The target is signal peptidase I from Prochlorococcus: MFKSFFDFILFFLGLRKTAIISGESMFPYLKEGDIVFFKKYKKNKSILKNRQIVIFNHPFKNKNLIKRINSVNQNNIEVIGDNIEFSEDSNKFGLINNEKIIGIVTSKLIIPKLKNFLIQKNRSTSLNPK

The starting binder is a nanobody, numbered sequentially along its chain: QVQLQESGGGLVQPGGSLRLSCAASGFTISERHMYWVRQAPEKGLEWVSTIMDGDGETYYKDSVKGRFTVSRDNAKNTLYLQMNSLKPEDAAQYYCATRLPGQGGKLYRGQGTQVTVSS

Backbone model:
Amino acid sequence: MFKSFFDFILFFLGLRKTAIISGESMFPYLKEGDIVFFKKYKKNKSILKNRQIVIFNHPFKNKNLIKRINSVNQNNIEVIGDNIEFSEDSNKFGLINNEKIIGIVTSKLIIPKLKNFLIQKNRSTSLNPK
Amino acid sequence: QVQLQESGGGLVQPGGSLRLSCAASGFTISERHMYWVRQAPEKGLEWVSTIMDGDGETYYKDSVKGRFTVSRDNAKNTLYLQMNSLKPEDAAQYYCATRLPGQGGKLYRGQGTQVTVSS
Repeated sequence: MFKSFFDFILFFLGLRKTAIISGESMFPYLKEGDIVFFKKYKKNKSILKNRQIVIFNHPFKNKNLIKRINSVNQNNIEVIGDNIEFSEDSNKFGLINNEKIIGIVTSKLIIPKLKNFLIQKNRSTSLNPK
Repeated sequence: QVQLQESGGGLVQPGGSLRLSCAASGFTISERHMYWVRQAPEKGLEWVSTIMDGDGETYYKDSVKGRFTVSRDNAKNTLYLQMNSLKPEDAAQYYCATRLPGQGGKLYRGQGTQVTVSS
């Protein structure tokens, strides 16, 4: 709760971005239509930790994905979806080079009335398309 | 070194209750997402409940919401599933599970404990 409130303030200060969740790979934590706040990943400044949620470029397609860090290596990360019934998703991409990382999720929006406002700002990124 | 051992299964009547336990060793259960999954004969694994690392937010499959409660005792490194108002469709082998780092997201589970609901 408090992280979402702080992130909403930081969004207005230009220090956070939003993304709209598409698909089921992060169920049950993130559901279709949820909005997350994230900060941009900055190489050499951002620290990656296990269990953080990251947004990154798909290694083979022109789209962005959202997954949880399962392990961190020196120059790459292992990512997984939270949805354990959707097991093939985590095995298709292999390790993700840190340079593919767009952002680190800081909270999910828990105030539904603000959802329409954030969608109209058109700053959201479609994640996990079909 | 990592081990998960489920217990507490048995035979109950419809409407009855059971409390499952999962003793963990080789890791600290509060530091990873923990899951309850189940498998009925000739069916695949079905997600039942999640308790997240850290603050311990809980999530449930719709069909068990309001009847099942996942919890953990960090001092005993033990996960629990309280199952109330049991129905015949809840009969299954129940497993606690987690994902281990560096395994491509493979779900690690124990041997399981059988829950049977007699009609």

All structures and all effects of sequence changes described here are computed predictions, not measurements.

## Mutant 1

What happens when the binder's CDR3 loop receives R99V and P101Y?

Result: Predicted binding is much weaker. In the starting binder, R99 packs against target I80 and I84 and hydrogen-bonds to the backbone of target G81, while P101 only grazes the surface. Valine has neither arginine's reach nor its hydrogen-bond donors, which may explain the loss, but the mutant cannot be placed reliably and either replacement could be responsible.

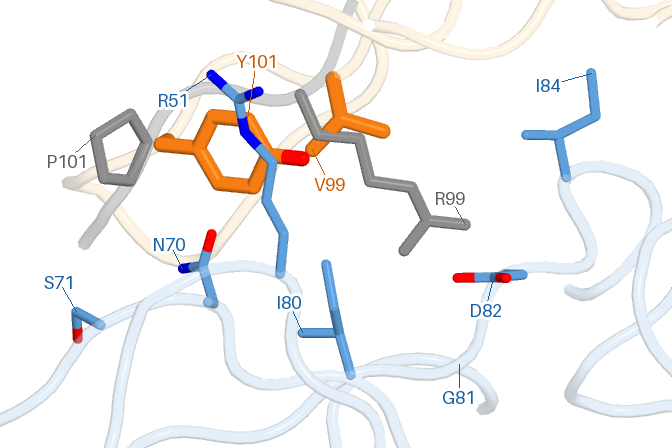
R99V and P101Y near target N70, I80, G81 and I84, with old side chains gray, new ones orange and target residues blue. Here and below, any dashes link polar atoms that lie close in one sampled model; the text counts only contacts that most of the models share.

## Mutant 2

How does the binder fare with T50E in CDR2 and with P101G and G104E in CDR3?

Result: The calculation strongly disfavors the combination. Binder T50 and P101 make only glancing contacts beforehand, and the backbone of G104 hydrogen-bonds to target E78. No dependable complex emerges for the mutant. A glutamate near E78 could be repelled, and exchanging proline for glycine could loosen the loop.

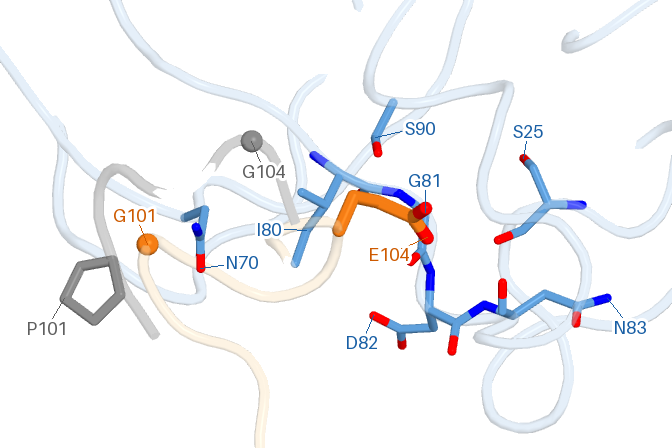
G104E and P101G laid onto the parent's pose, near target N70, I80, D82 and S90.

## Mutant 3

What is the effect of Y35F in CDR1 together with D53N in CDR2?

Result: Predicted binding is essentially unchanged, so the starting binder remains the parent sequence. Binder F35 rests against target I84 just as the tyrosine does. Binder N53 still lies against target R51 but, being neutral, gives up the salt bridge. Neither the hydroxyl nor the charge seems essential in this arrangement, although opposing effects could cancel.

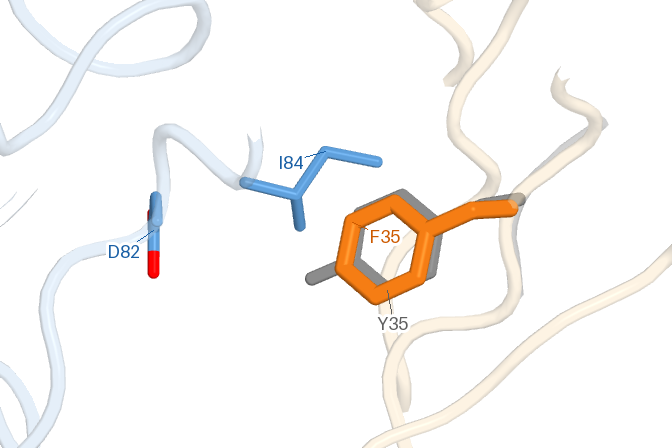
Y35F beside target D82 and I84.

## Mutant 4

What comes of pairing Y59F in CDR2 with G102Y in CDR3?

Result: Predicted binding is stronger, and both replacements enter the parent sequence. Binder F59 keeps the ring contacts with target P28 and Y29. Binder Y102 preserves the backbone hydrogen bond to target E78 and adds packing against target S71, using a side chain that glycine lacks. That added surface is a plausible source of the gain, though neither replacement is tested alone.

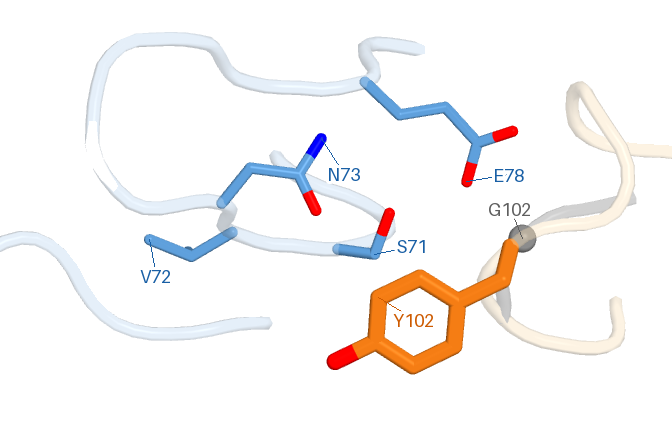
G102Y beside target S71, V72, N73 and E78.

## Mutant 5

How does CDR3 respond to R99K and G105D?

Result: The calculation favors the pair, and both are carried forward. Binder K99 stays against target I80 and loses arginine's contact with I84, but it hydrogen-bonds to the target backbone at N83 as well as G81. Binder D105 also meets I80 and bonds to the G81 backbone, where glycine offers little contact.

Elsewhere, binder Y35 gains a hydrogen bond to the backbone of target D82 and binder V37 reaches target I84, while binder W47 stops packing against target E85. The gain may come from a better polar match to this target loop's backbone.

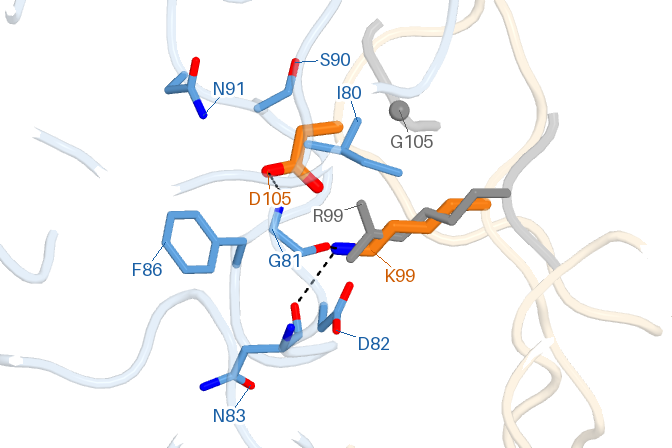
R99K and G105D near target I80, G81, N83 and N91.

## Mutant 6

What do P101L and D105G do in CDR3?

Result: They make predicted binding much weaker. Binder L101 packs against target N70 and E78, but G105 loses aspartate's hold on target I80 and G81. The binder shifts, breaking the backbone hydrogen bonds from its L100 to target N70 and from its Y102 to target E78. New contacts, including a bond from binder G104 to target N91, apparently do not compensate.

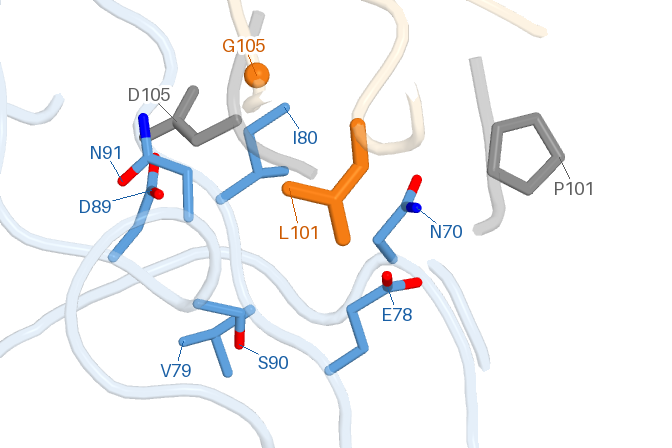
D105G and P101L near target N70, E78, I80 and N91.

## Mutant 7

What if P101L comes with a different CDR3 replacement, Q103H?

Result: This mutant is strongly disfavored by the calculation. Binder L101 lies against target E78, I80 and N91, but H103 makes no lasting contact, whereas Q103 bonds to E78 through its backbone. Binder L100 again loses its bond to target N70, and binder Y102 leaves target S71. In this parent sequence, leucine's packing may come at its neighbors' expense, though histidine could also contribute.

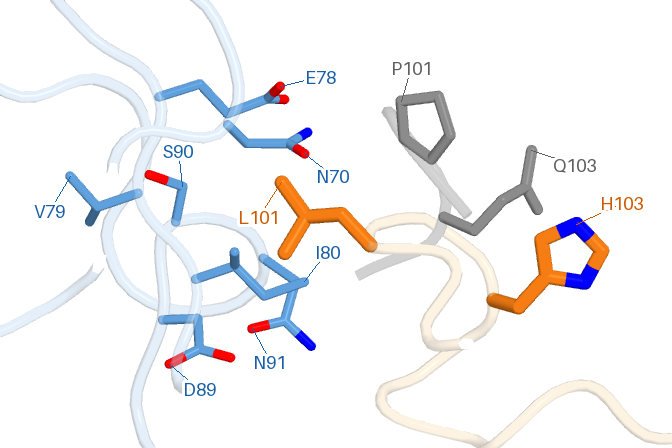
P101L and Q103H near target E78, I80 and N91, with the parent laid onto the new pose.

## Mutant 8

How do Y35H in CDR1 and K99T in CDR3 affect the complex?

Result: Predicted binding weakens sharply. In the parent sequence, Y35 and K99 together hydrogen-bond to the target backbone from G81 to N83 and pack against target I84 and I80, respectively. Both new side chains are shorter and may fall short of that loop, but the mutant yields no trustworthy structure to confirm this.

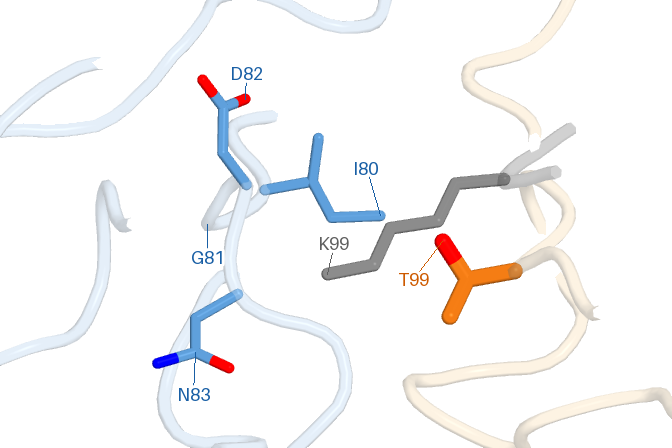
K99T beside target I80, G81, D82 and N83.

## Mutant 9

What follows from one replacement in each CDR: E31D, D53P and P101L?

Result: The trio is favored by the calculation and becomes part of the parent sequence. Binder D31 stays at the fringe, P53 trades the salt bridge with target R51 for packing, and L101 settles against target E78, I80 and N91.

The binder shifts, bringing its Y35 against target N83 and its M52 against target P28 and D82, while its H33 leaves target R68 and its V37 leaves target I84. Since P101L also appears in mutants 6 and 7, leucine's value probably depends on the accompanying replacements and the resulting orientation.

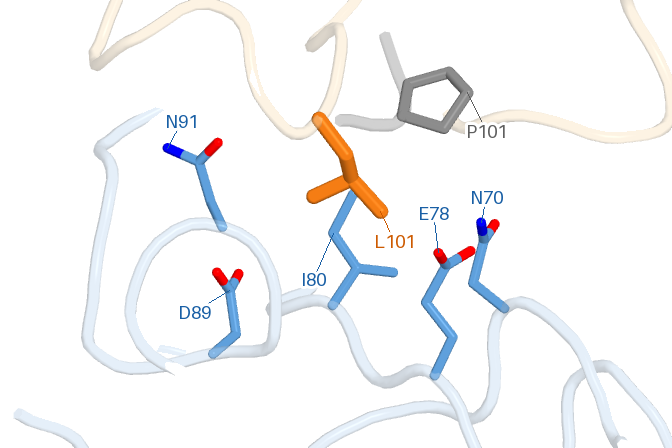
P101L near target E78, I80 and N91, with the previous parent laid onto the new pose.

## Mutant 10

Where do K99Y and K106E, both in CDR3, leave the binder?

Result: Its predicted binding is far weaker. Binder K99 now lies against target I80, I84 and F86 while bonding to the G81 and N83 backbone, whereas binder K106 merely brushes F86. The mutant has no convincing placement. A rigid tyrosine ring probably cannot reproduce lysine's fit, although the charge reversal at 106 may matter too.

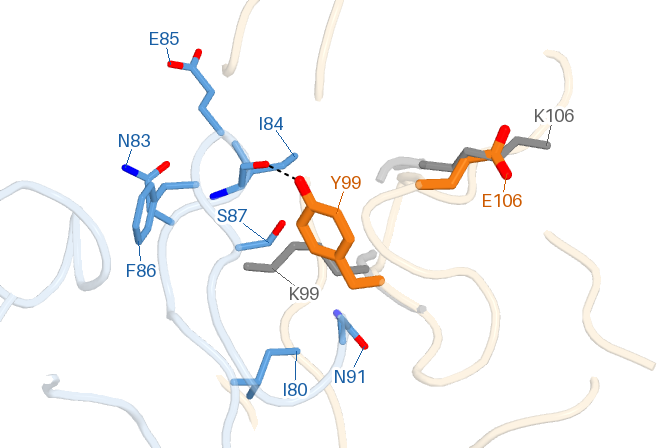
K99Y and K106E near target I80, N83, I84 and F86.

## Mutant 11

What is the outcome of T50R and F59Y in CDR2, plus L107N in CDR3?

Result: The calculation heavily disfavors this set. Binder T50 and F59 both contact target P28 in the parent, and binder L107 covers target I84. How the mutant would sit is uncertain. A bulky charge at 50 or a polar amide at 107 may suit these nonpolar surfaces poorly. F59Y is a less likely cause, since it restores a starting residue with the same contacts.

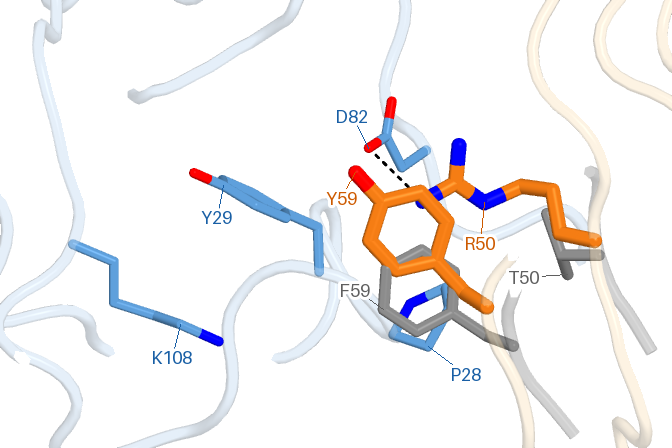
T50R and F59Y near target P28, Y29 and D82.

## Mutant 12

What happens with L101K and D105I in CDR3?

Result: Predicted binding is much weaker. Binder K101 forms a salt bridge with target E78 but lacks leucine's packing against I80 and N91. Binder I105 contacts target E78, F86 and S90, yet cannot make aspartate's hydrogen bond to target N91 or its salt bridge with target K92. Binder K99 also swaps its bond to target G81 for one to I84. The new interactions seem a poor exchange for the old.

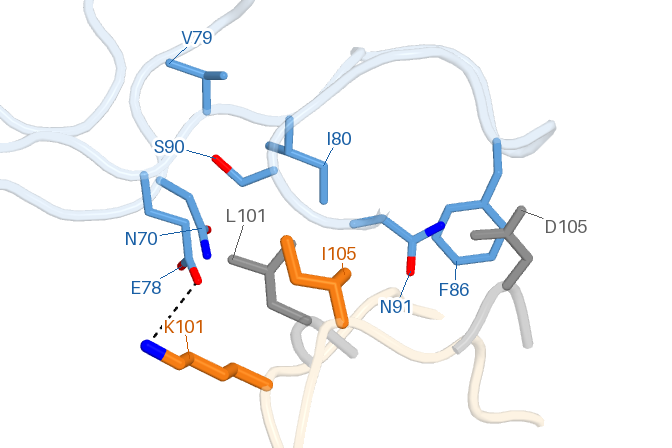
D105I and L101K near target E78, F86 and N91, with the parent laid onto the new pose.

## Mutant 13

How does the binder take Y35I in CDR1 and K106M in CDR3?

Result: The pair is strongly disfavored by the calculation. Binder Y35 packs against target N83 and I84 and bonds to the D82 backbone, which isoleucine's side chain cannot do. Because binder K106 has so little contact, the lost tyrosine is the likelier cause, though no reliable arrangement is found for the mutant.

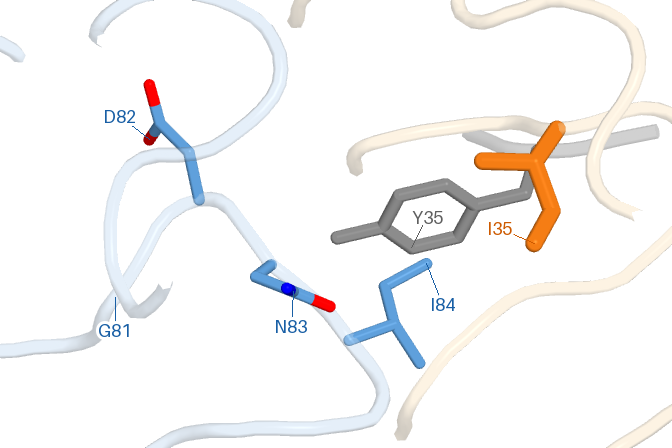
Y35I beside target G81, D82, N83 and I84.

## Mutant 14

What about two arginines, Y35R in CDR1 and L101R in CDR3?

Result: Predicted binding falls steeply. Binder Y35 lies by target D82 and binder L101 by target E78, yet adding positive charge produces no well-defined complex. A nearby acid need not call for a base: the tyrosine bonds to D82's backbone, and both parent residues supply packing that arginine may fail to match.

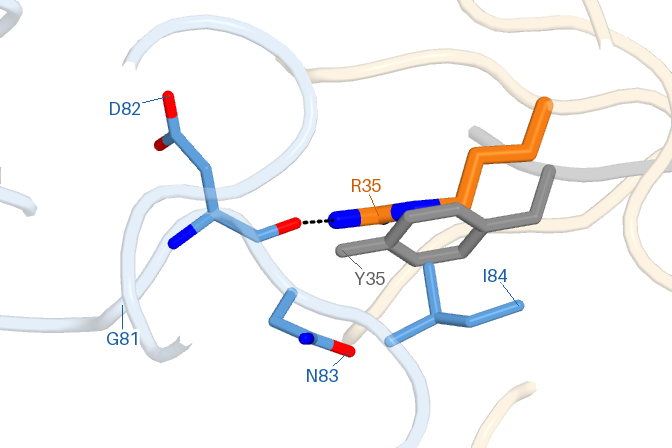
Y35R beside target G81, D82, N83 and I84.

## Mutant 15

How do P53Y and F59V in CDR2 combine with K99M in CDR3?

Result: Together they give far weaker predicted binding, and the mutant's position is unresolved. Methionine resembles lysine in shape but cannot donate hydrogen bonds to target G81 and N83. Valine offers less surface than phenylalanine to target P28 and Y29, and tyrosine adds bulk where proline meets target R51. Any of these could contribute.

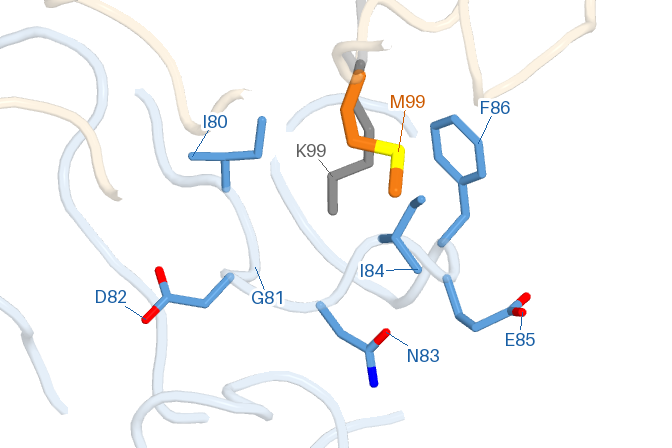
K99M laid onto the parent's pose, near target I80, G81, N83 and F86.

## Mutant 16

What changes with Y35W in CDR1 and G104D in CDR3?

Result: The calculation disfavors them by a wide margin. Binder W35 keeps contact with target I84 but loses the packing against N83 and the bond to D82. Binder D104 lacks glycine's backbone bond to target N91. Binder K99 also lets go of target G81 and F86 while bonding to I84, suggesting that the larger side chains disturb their surroundings.

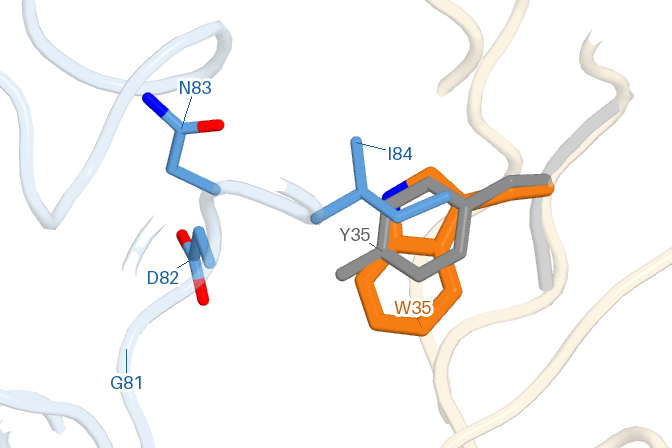
Y35W beside target G81, D82, N83 and I84.

## Mutant 17

What if L101P and D105G return two CDR3 positions to their starting residues?

Result: Predicted binding is weaker. Binder P101 and G105 only skim the target, giving up leucine's packing and aspartate's bonds to target N91 and K92. The binder shifts, and its H33 regains target R68 while its T50 and M52 leave target P28. This partial return to earlier contacts suggests that L101, D105 or both help maintain the newer orientation.

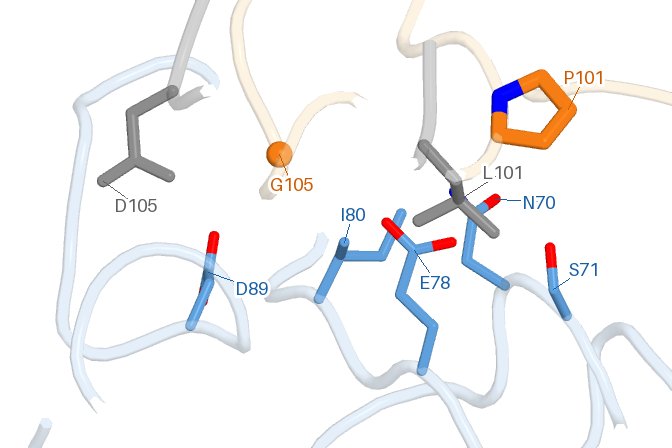
L101P and D105G near target N70, E78 and I80, with the parent laid onto the new pose.

## Mutant 18

What is the effect of D31Y in CDR1 with K99N in CDR3?

Result: This mutant is strongly disfavored by the calculation. Binder D31 has only marginal contact with target R51 and N70, while K99 is central to the interface. Asparagine can donate hydrogen bonds but is probably too short to reach target G81 and N83. Without a credible mutant structure, a role for D31Y remains possible.

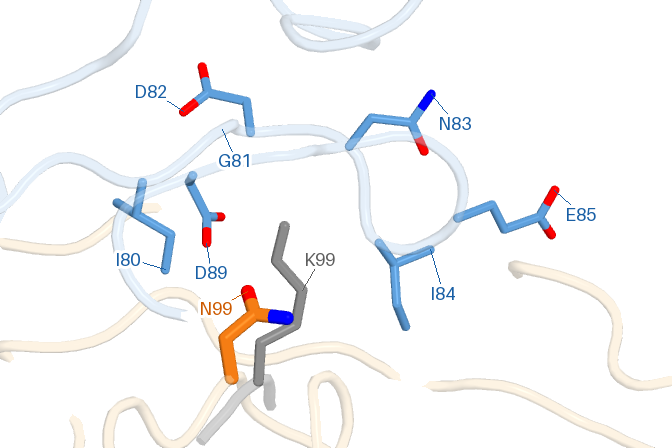
K99N beside target I80, G81, N83 and I84.

## The best design

Mutant 9 is the best overall, with far stronger predicted binding than the starting binder. It carries E31D, D53P, Y59F, R99K, P101L, G102Y and G105D.

Its sequence is: QVQLQESGGGLVQPGGSLRLSCAASGFTISDRHMYWVRQAPEKGLEWVSTIMPGDGETFYKDSVKGRFTVSRDNAKNTLYLQMNSLKPEDAAQYYCATKLLYQGDKLYRGQGTQVTVSS

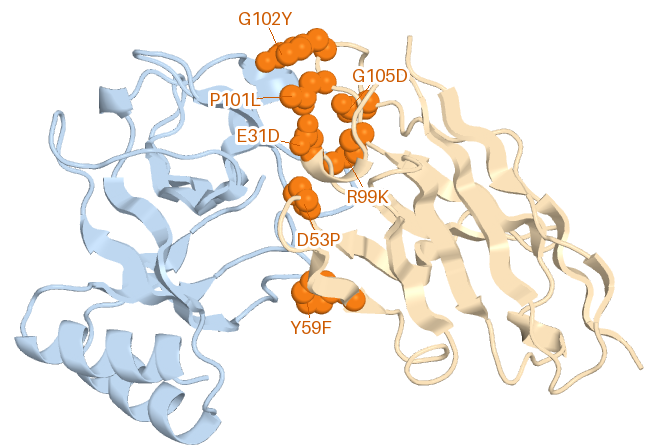
The final complex, with the target pale blue, the binder pale orange and side chains that differ from the start as orange spheres.

## What does this target want from a binder?

The predictions favor a binder that hydrogen-bonds to the target backbone from G81 to N83 while covering target I80, I84 and F86. Lysine at binder position 99 and tyrosine at 35 each combine bonding with packing, supported by nonpolar L107. Binder W47, T50, M52 and F59 offer a largely nonpolar face to the target patch of F27, P28 and Y29.

In the final orientation, the calculation favors leucine at binder position 101 and tyrosine at 102 against target E78 and N91, glycine at 104 bonding to N91, and aspartate at 105 pairing with target K92. A salt bridge from binder position 53 appears dispensable.

The predictions argue against short or uncharged side chains at binder position 99, histidine, isoleucine, arginine or tryptophan at 35, charges at 50, bases at 101, acids at 104 and loss of aspartate at 105. Every mutant combines replacements, so these preferences are inferred from patterns across mutants.